# Substitutions in a minibinder directed at an actinomycete phytanoyl-CoA dioxygenase

The target is a phytanoyl-CoA dioxygenase from Actinomycetes, possibly a single domain of the protein.

Target sequence: MATVTFLDETVSGERRDGLALAGLPDALTARELIRLRVREEVARHNAAPYGRFAGLVQPEEPQPGWLRRLDWERQADIAERAFLRNGFFMLAGDRQIEELDELVDLTGDPELVFIKLVPLVGG

The site combines a strand and loop running from target Glu9 to Gly13, a region around Phe83, Leu84, Asn86 and Phe89, the loop from Gln96 to Glu99, and a nonpolar stretch including Ile115, Leu117 and Val118. The binder is a helical protein of 68 residues.

Starting binder sequence: MSLVERALLEVARENGIKPRSEELLEMMEEAAERIYDVLKESGLSEDEIVERLITILQLIVRRVRRQQ

Predicted starting complex, target first:
């Protein structure tokens, strides 16, 4: 059983401590890791849904402002598309994870760094 | 030469990107300019900005080439 820590890094290189998931198999694809991260983020958001979603990717359509529950599967699909469109990059150590179906070794309880190309990049 | 141009030239040189790769170079230039707009407000030195541009552009190039 492995634990993965998801860390976010800004364009300028600042890192924030992130979400950890335990109890994982020794290897998972990047797709599976993205979806597991998003599922947990959405679950945490939906437990107290009074702010902007702080997860990997923003929803494509605004939700009503007074209650903003999210569908985790829809968010995970958005995240997969964002990966394919260079909205963020994934690194294991110094190694870039380049494809959704690439298998990622988790036996070292790795930190996976997500570099988000600024959500404010408008083009 | 601007910082964006320095980074673009270095990434193109390191990856063997030729002028005939107009689509890739246009995408890289657009991304680099938008990334620079964020970095110029970050407090980084000019050399640090160039290094971050190069780092991120390399990630983009590797992804685009994998998709081909």
């Amino acid at each position: 059983m492995a634990t993965v820590t998801f860390l976010d890094e800004t364009v300028s290189g600042e890192r924030r401590d992130g979400l950890a998931l335990a109890g994982l198999p020794d290897a998972l694809t990047a797709r599976e890791l993205i979806r597991l991260r998003v599922r947990e983020e959405v679950a945490r958001h939906n437990a107290a849904p009074y702010g902007r979603f702080a997860g990997l990717v923003q929803p494509e359509e605004p939700q009503p402002g007074w209650l903003r529950r999210l569908d985790w599967e829809r968010q995970a699909d958005i995240a997969e598309r964002a990966f394919l469109r260079n909205g963020f990059f994934m690194l294991a150590g110094d190694r870039q994870i380049e494809e959704l179906d690439e298998l990622v070794d988790l036996t070292g309880d790795p930190e996976l760094v997500f570099i988000k190309l600024v959500p404010l990049v408008g083009g | 030469m601007s910082l964006v141009e320095r980074a673009l030239l270095e990434v193109a040189r390191e990856n063997g990107i030729k002028p005939r790769s107009e689509e890739l170079l246009e995408m890289m230039e657009e991304a680099a300019e938008r990334i620079y707009d964020v970095l110029k407000e970050s407090g980084l030195s000019e050399d640090e900005i160039v290094e971050r541009l190069i780092t991120i552009l390399q990630l983009i190039v590797r992804r685009v080439r994998r998709q081909q």

Every structure and every gain, loss or neutral effect described here is a computational estimate, not a measurement. Each variant is built from and compared with the reference, the best design up to that point, which is initially the starting binder. All substitutions are in the binder.

## 1. p.Ile60Met

With p.Ile60Met, predicted affinity increases. Both side chains at this position in the binder's third helix lie against target Phe89, so the gain involves no new partner. Unbranched, flexible methionine may simply fit the aromatic ring better. The variant becomes the reference.

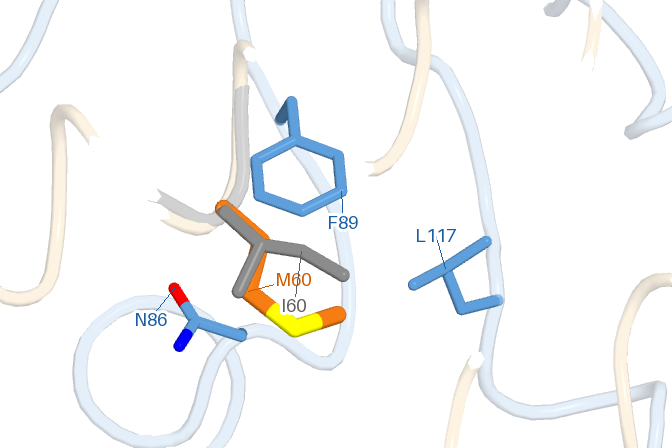
Binder p.Ile60Met, with the old side chain in gray, the new one in orange, and target Asn86, Phe89 and Leu117 in blue. The close-ups each come from a single predicted structure, whose polar contacts are dashed; the text follows the consensus of the predictions, so the two can differ.

## 2. p.Arg63Asn

The p.Arg63Asn variant ranks lower and is set aside. Arg63, in the third helix, hydrogen-bonds to target Asn86 and the backbone of Phe83 and Glu98, and packs against Phe89. Asparagine keeps Asn86 and Phe89 and adds a bond to Gln96, but gives up Phe83 and Glu98. In this background, the shorter reach appears costly.

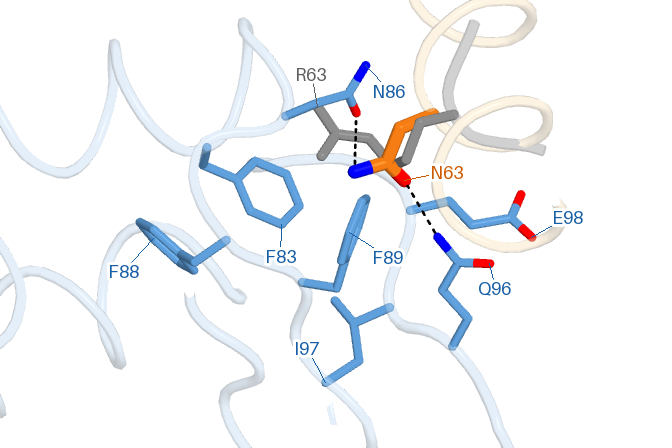
Binder p.Arg63Asn among target Phe83, Asn86, Phe89, Gln96 and Glu98.

## 3. p.Arg66Ala

Predicted affinity is essentially unchanged by p.Arg66Ala, and the reference stays. Arg66, late in the third helix, forms salt bridges with target Glu98 and Glu99, which alanine only grazes. Binder Arg63 also loses its bond to target Asn86. The salt bridges seem to contribute little overall, as is common when water competes for the charges.

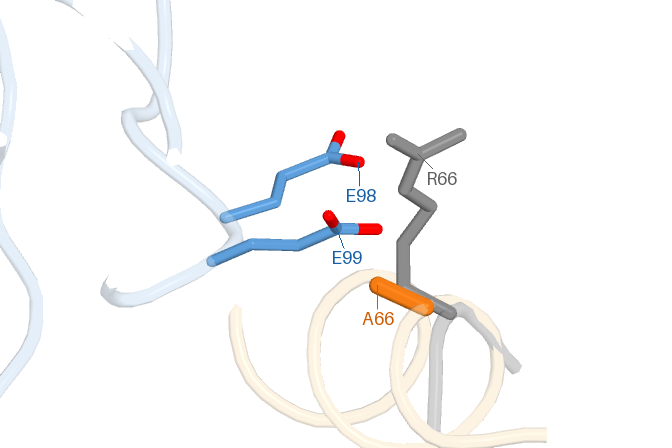
Binder p.Arg66Ala beside target Glu98 and Glu99.

## 4. p.Glu22Arg and p.Arg66Ala

Combining p.Glu22Arg with p.Arg66Ala gives a predicted gain. Position 22, in the second helix, has no stable target contact before or after. Ala66 replaces the salt bridges with packing against target Glu99, and binder Arg63 gains a bond to the backbone of target Leu84. Since p.Arg66Ala alone is neutral, the gain probably depends on Arg22, alone or in combination, through an indirect effect. Both substitutions are carried forward.

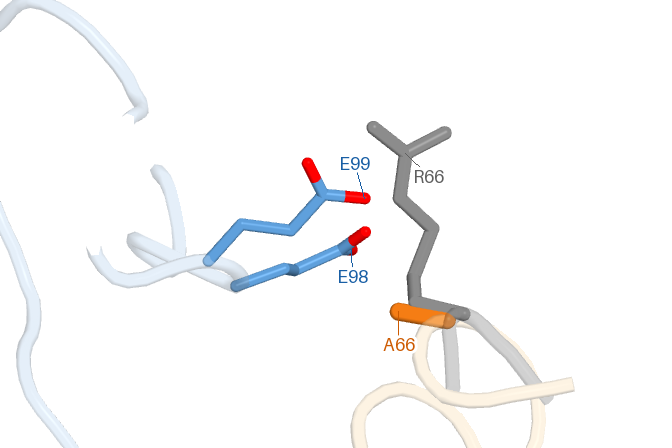
The p.Arg66Ala substitution of the pair, with target Glu98 and Glu99.

## 5. p.Met27Glu

The p.Met27Glu variant ranks about level with the reference and is not adopted. Met27, in the second helix, has no consistent target partner, and glutamate only brushes target Asn86. A charge at this edge of the interface appears tolerated in this background.

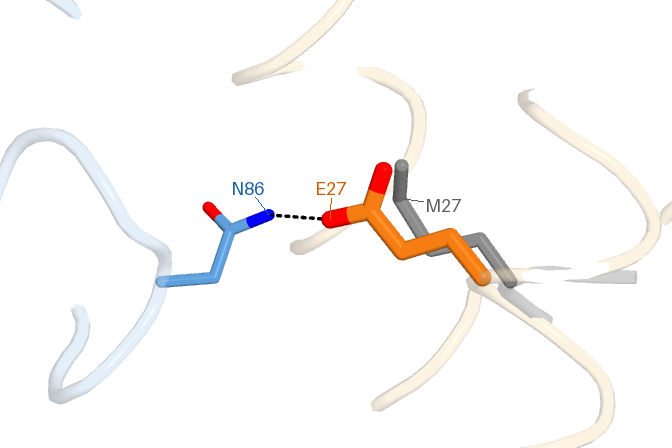
Binder p.Met27Glu near target Asn86.

## 6. p.Leu44Val and p.Arg52Lys

Together, p.Leu44Val and p.Arg52Lys cause a large predicted loss. Leu44, in the loop before the third helix, rests on target Ser12, whereas valine makes no lasting contact. Arg52, in the third helix, forms a salt bridge with target Glu9 and hydrogen bonds to the backbone of Thr10 and Val11. Lysine merely skims Val11 and Ser12. Both changes remove contacts from the same target segment, so this variant cannot apportion the loss. Neither is kept.

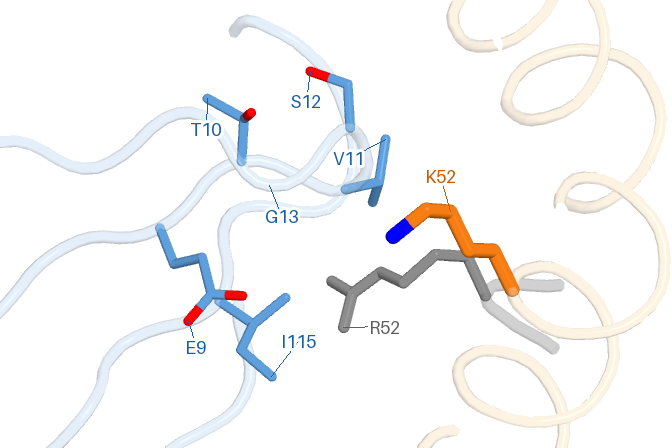
The p.Arg52Lys substitution of the pair, facing target Glu9 through Gly13 and Ile115.

## 7. p.Arg63Tyr

Predicted affinity decreases sharply with p.Arg63Tyr, which is discarded. In the reference, Arg63 bonds to the backbone of target Phe83, Leu84 and Glu98 and lies against Phe89. The variant cannot be placed reliably on the target, so its contacts are unknown. A rigid aromatic ring may be unable to follow the path of the flexible arginine.

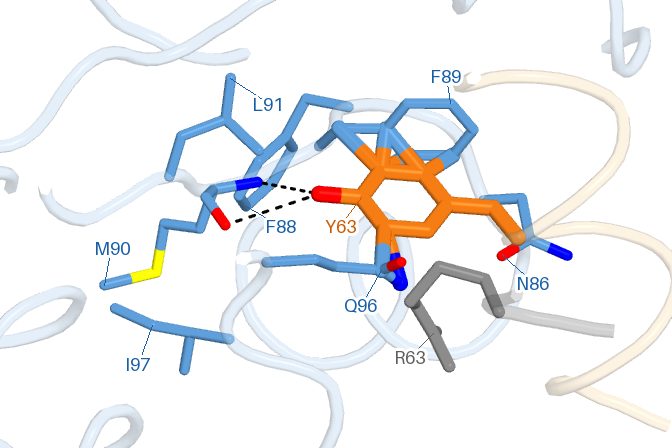
Binder p.Arg63Tyr with target Asn86, Phe88, Phe89 and Gln96.

## 8. p.Arg63Asn

Applied to the current reference, p.Arg63Asn produces a predicted gain. Asparagine gives up arginine's backbone bonds, keeps the packing on target Phe89 and hydrogen-bonds to Gln96. Binder Leu44 also leaves target Ser12. These contacts do not explain the reversal from variant 2, but the binder now carries Arg22 and Ala66, which suggests that the preference at position 63 depends on context. Asn63 enters the reference.

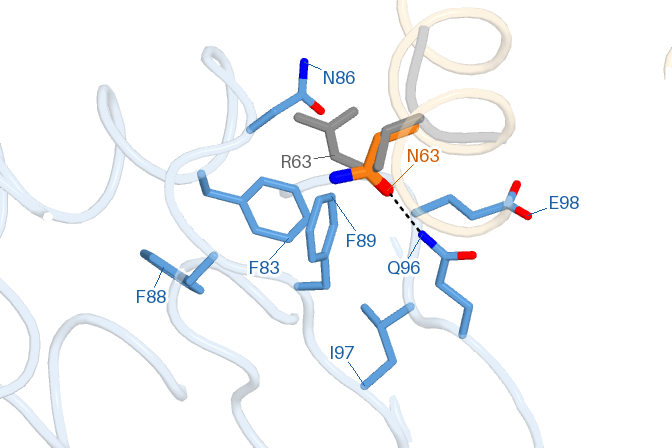
Binder p.Arg63Asn surrounded by target Phe83, Asn86, Phe89, Gln96 and Glu98.

## 9. p.Met27Glu

With Asn63 in place, p.Met27Glu ranks far lower and is not retained. Methionine and glutamate both make only marginal contact with target Asn86, and binder Ala66 gains packing on target Glu99. Neither observation accounts for so large a drop. The only sequence difference from the neutral variant 5 is the absence of Arg63, whose positive charge may have offset the added acid.

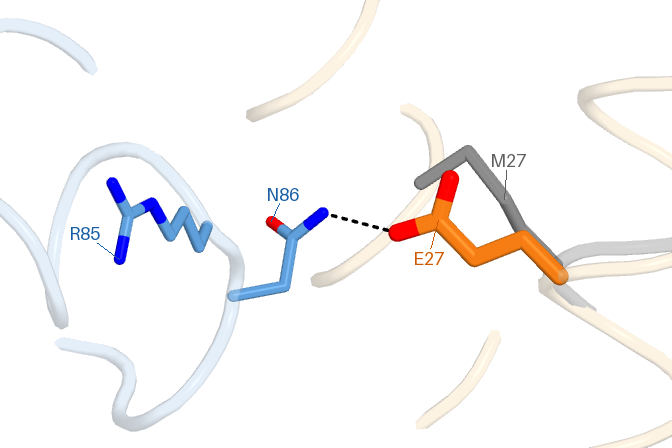
Binder p.Met27Glu next to target Arg85 and Asn86.

## 10. p.Arg52Leu and p.Met60Ala

A large predicted loss follows from p.Arg52Leu with p.Met60Ala, and the reference stands. No dependable binding geometry emerges. Leucine cannot reproduce the polar bonds of Arg52 to target Glu9, Thr10 and Val11, and alanine is probably too short to replace Met60 against target Asn86 and Phe89. Either change, or both, could be responsible.

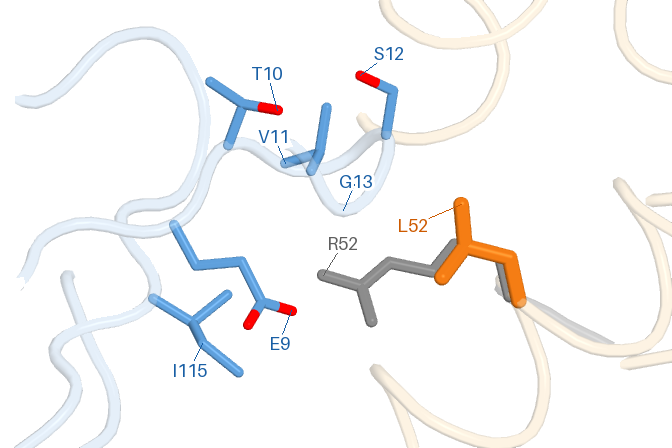
The p.Arg52Leu substitution, with the variant overlaid on the earlier design's pose, near target Glu9 through Gly13.

## 11. p.Leu59Met

With p.Leu59Met, predicted affinity decreases. Leu59, in the third helix, packs against target Phe89 and Gln96, and its backbone hydrogen-bonds to Gln96. Methionine preserves all of this and also reaches Ile115, so lost contacts are not the explanation. Branched leucine may fill the space more snugly, with less flexibility to surrender on binding. Leu59 stays.

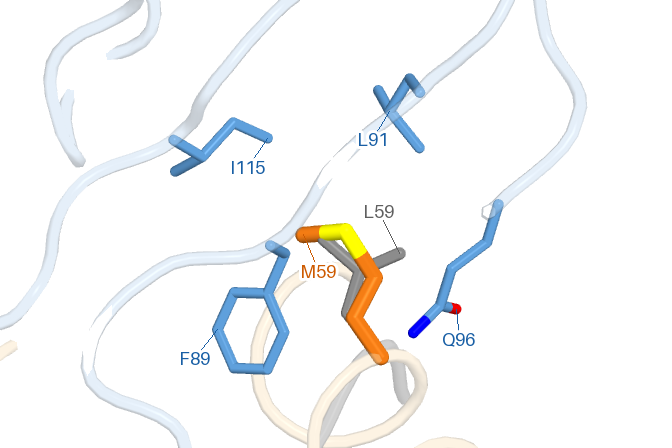
Binder p.Leu59Met among target Phe89, Leu91, Gln96 and Ile115.

## 12. p.Arg52Thr

The p.Arg52Thr variant ranks far below the reference and is dropped. Its position on the target is uncertain. Threonine is polar, but short and uncharged, so it probably cannot replace either the salt bridge to target Glu9 or the bonds to the Thr10 and Val11 backbone.

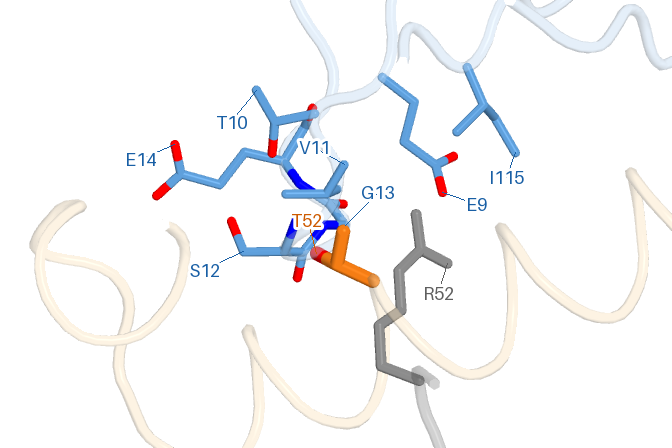
Binder p.Arg52Thr, overlaid on the earlier design's pose, beside target Glu9 through Glu14.

## 13. p.Ile35Ala and p.Asn63Lys

Pairing p.Ile35Ala with p.Asn63Lys results in a predicted loss, and neither is adopted. Ile35, in the second helix, packs on target Val11 and Leu117, which alanine scarcely reaches. Lys63 exchanges the bond to target Gln96 for bonds to Asn86 and the backbone of Phe83 and Phe88, while binder Arg62 loses contact with Gln96. The new polar contacts may fail to offset the lost packing, although the two effects cannot be separated.

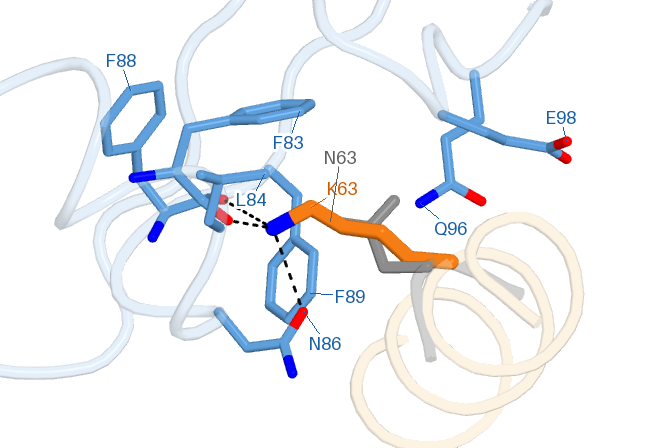
The p.Asn63Lys substitution of the pair, with target Phe83, Asn86, Phe88, Phe89, Gln96 and Glu98.

## 14. p.Arg34Leu

The p.Arg34Leu substitution is neutral for predicted affinity and is not carried forward. Arg34, in the second helix, lightly touches target Val118, and leucine makes equally faint contact with Leu120. The position seems too peripheral for a hydrophobic side chain to bury useful surface.

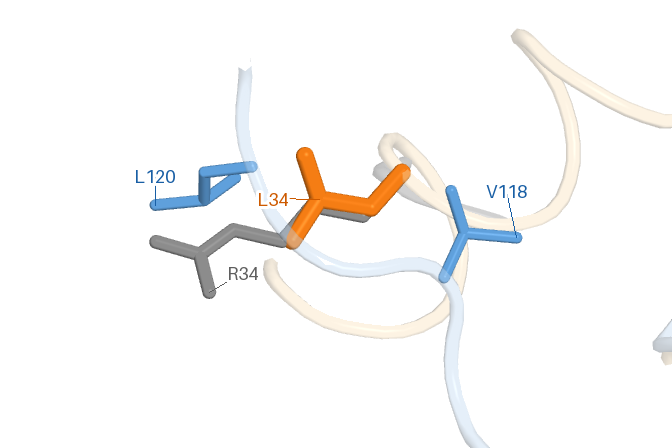
Binder p.Arg34Leu near target Val118 and Leu120.

## 15. p.Ser42Asp

Predicted affinity increases with p.Ser42Asp. At the end of the second helix, serine hardly reaches target Ser12, whereas aspartate packs against it and forms a hydrogen bond. The longer side chain and its accepting carboxylate plausibly explain the gain. Elsewhere, binder Asn63 gains a bond to the target Phe83 backbone and Ala66 gains packing on Glu99, while binder Ile35 leaves target Leu117. This variant is the new reference.

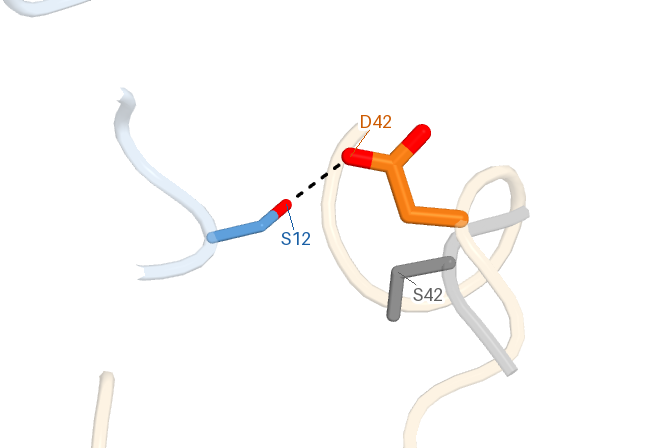
Binder p.Ser42Asp with target Ser12.

## 16. p.Met60His

Introducing p.Met60His brings a large predicted loss, so Met60 remains. Histidine keeps methionine's packing on target Asn86 and Phe89 and adds a hydrogen bond to Asn86, but binder Asn63 loses its bond to the target Phe83 backbone. A rigid, polar ring probably suits the Phe89 surface less well than a pliable nonpolar chain.

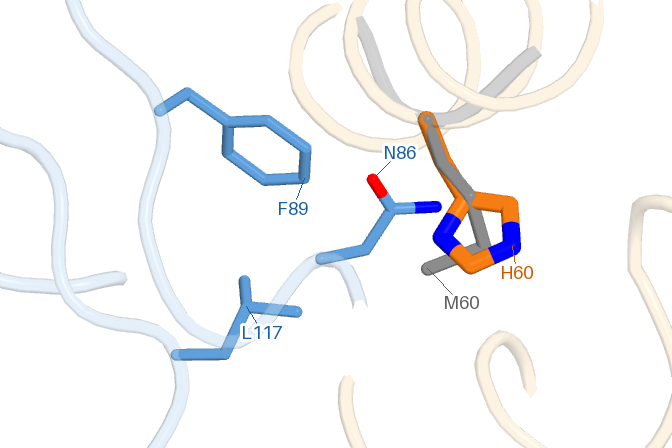
Binder p.Met60His beside target Asn86, Phe89 and Leu117.

## 17. p.Glu29Ile and p.Ala66Lys

The variant carrying p.Glu29Ile and p.Ala66Lys ranks much lower and is set aside. Position 29, in the second helix, has no persistent target contact in either form. Lys66 keeps alanine's packing on target Glu98 and Glu99 and adds a salt bridge to Glu98. However, binder Met60 loses target Asn86, and binder Asn63 loses the target Phe83 backbone. Lysine might shift the third helix, or isoleucine might disturb the binder's fold; neither is tested alone.

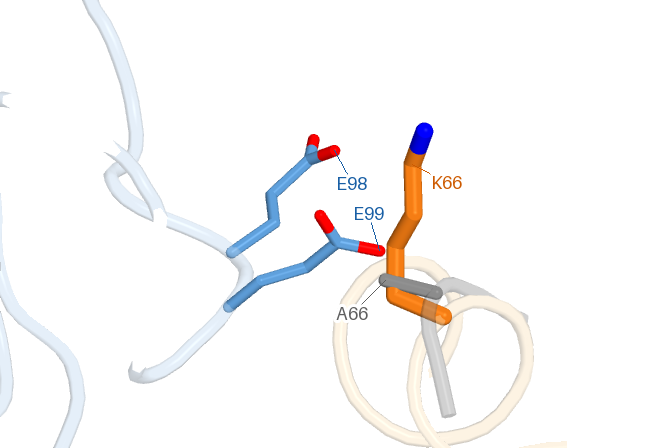
The p.Ala66Lys substitution of the pair, facing target Glu98 and Glu99.

## 18. p.Met27Glu

In the Asp42 background, p.Met27Glu decreases predicted affinity and is not kept. Glutamate turns methionine's glancing contact with target Asn86 into a hydrogen bond, and binder Ile35 regains target Leu117. These additions do not explain a loss. As in variant 9, the acid may be poorly accommodated without Arg63.

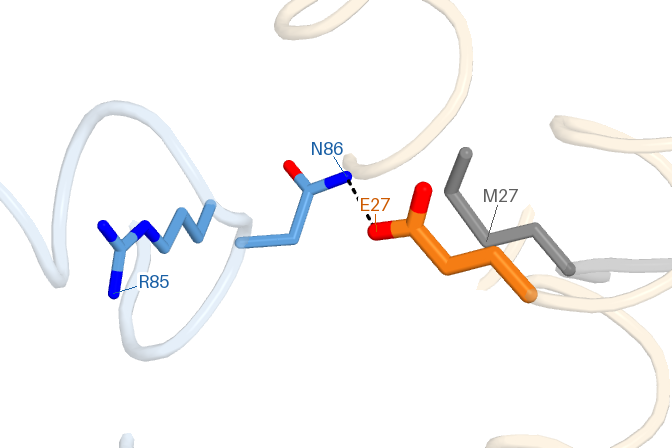
Binder p.Met27Glu alongside target Arg85 and Asn86.

## 19. p.Arg52Lys

On its own, p.Arg52Lys gives a large predicted loss, leaving the reference unchanged. Lysine retains the charge but loses the salt bridge to target Glu9 and the backbone bonds to Thr10 and Val11, only grazing Val11 through Gly13. Arginine's broad guanidinium group, which can donate several hydrogen bonds at once, therefore seems to be the important feature. This substitution could also account for much of the loss in variant 6.

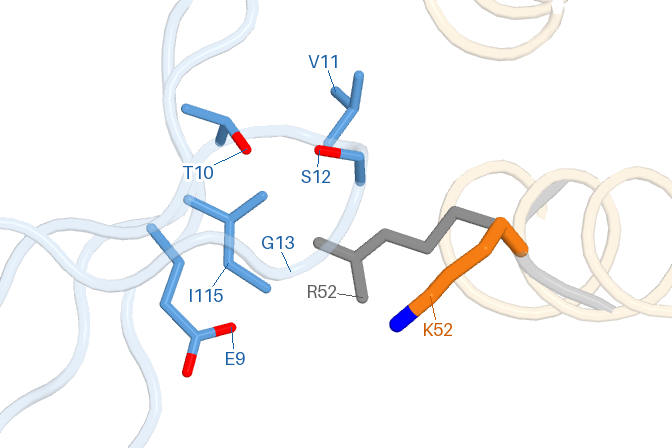
Binder p.Arg52Lys facing target Glu9 through Gly13 and Ile115.

## Final design and target preferences

The best design is variant 15, which carries p.Glu22Arg, p.Ser42Asp, p.Ile60Met, p.Arg63Asn and p.Arg66Ala. It ranks far higher than the starting binder, and its interface is predicted with confidence.

Final binder sequence: MSLVERALLEVARENGIKPRSRELLEMMEEAAERIYDVLKEDGLSEDEIVERLITILQLMVRNVRAQQ

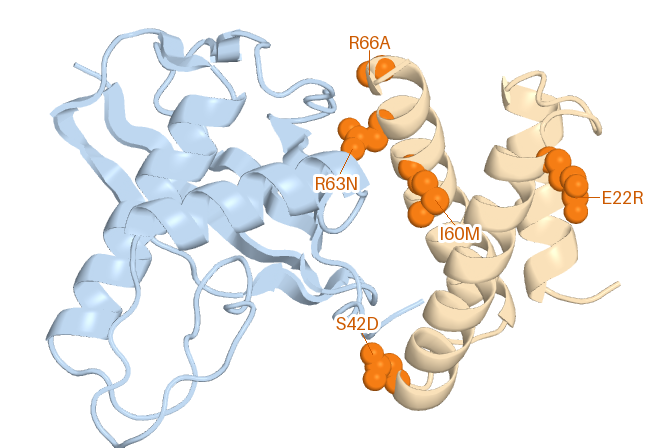
The final complex, with the target in pale blue, the binder in pale orange, and side chains that differ from the start as orange spheres.

Along target Glu9 to Ser12, the predictions favor precise polar contacts: arginine at binder position 52 for Glu9 and the adjoining backbone, and aspartate at 42 for Ser12. Binder Ile35, Val38, Leu39 and Ile56 supply nonpolar packing around target Val11, although none is tested individually.

Against target Phe89, they favor nonpolar side chains of particular shapes, leucine at binder position 59 and methionine at 60. Asparagine is preferred at 63, bonding to target Asn86 and the Phe83 backbone, but its advantage appears only with Arg22 and Ala66 present. Alanine suffices at 66, opposite target Glu98 and Glu99.

The predictions argue against replacing Arg52, even with lysine, and against histidine at 60, tyrosine at 63, and glutamate at 27 once Asn63 is present. They favor close fit over simply adding hydrogen bonds or salt bridges, which appear in several variants that rank lower.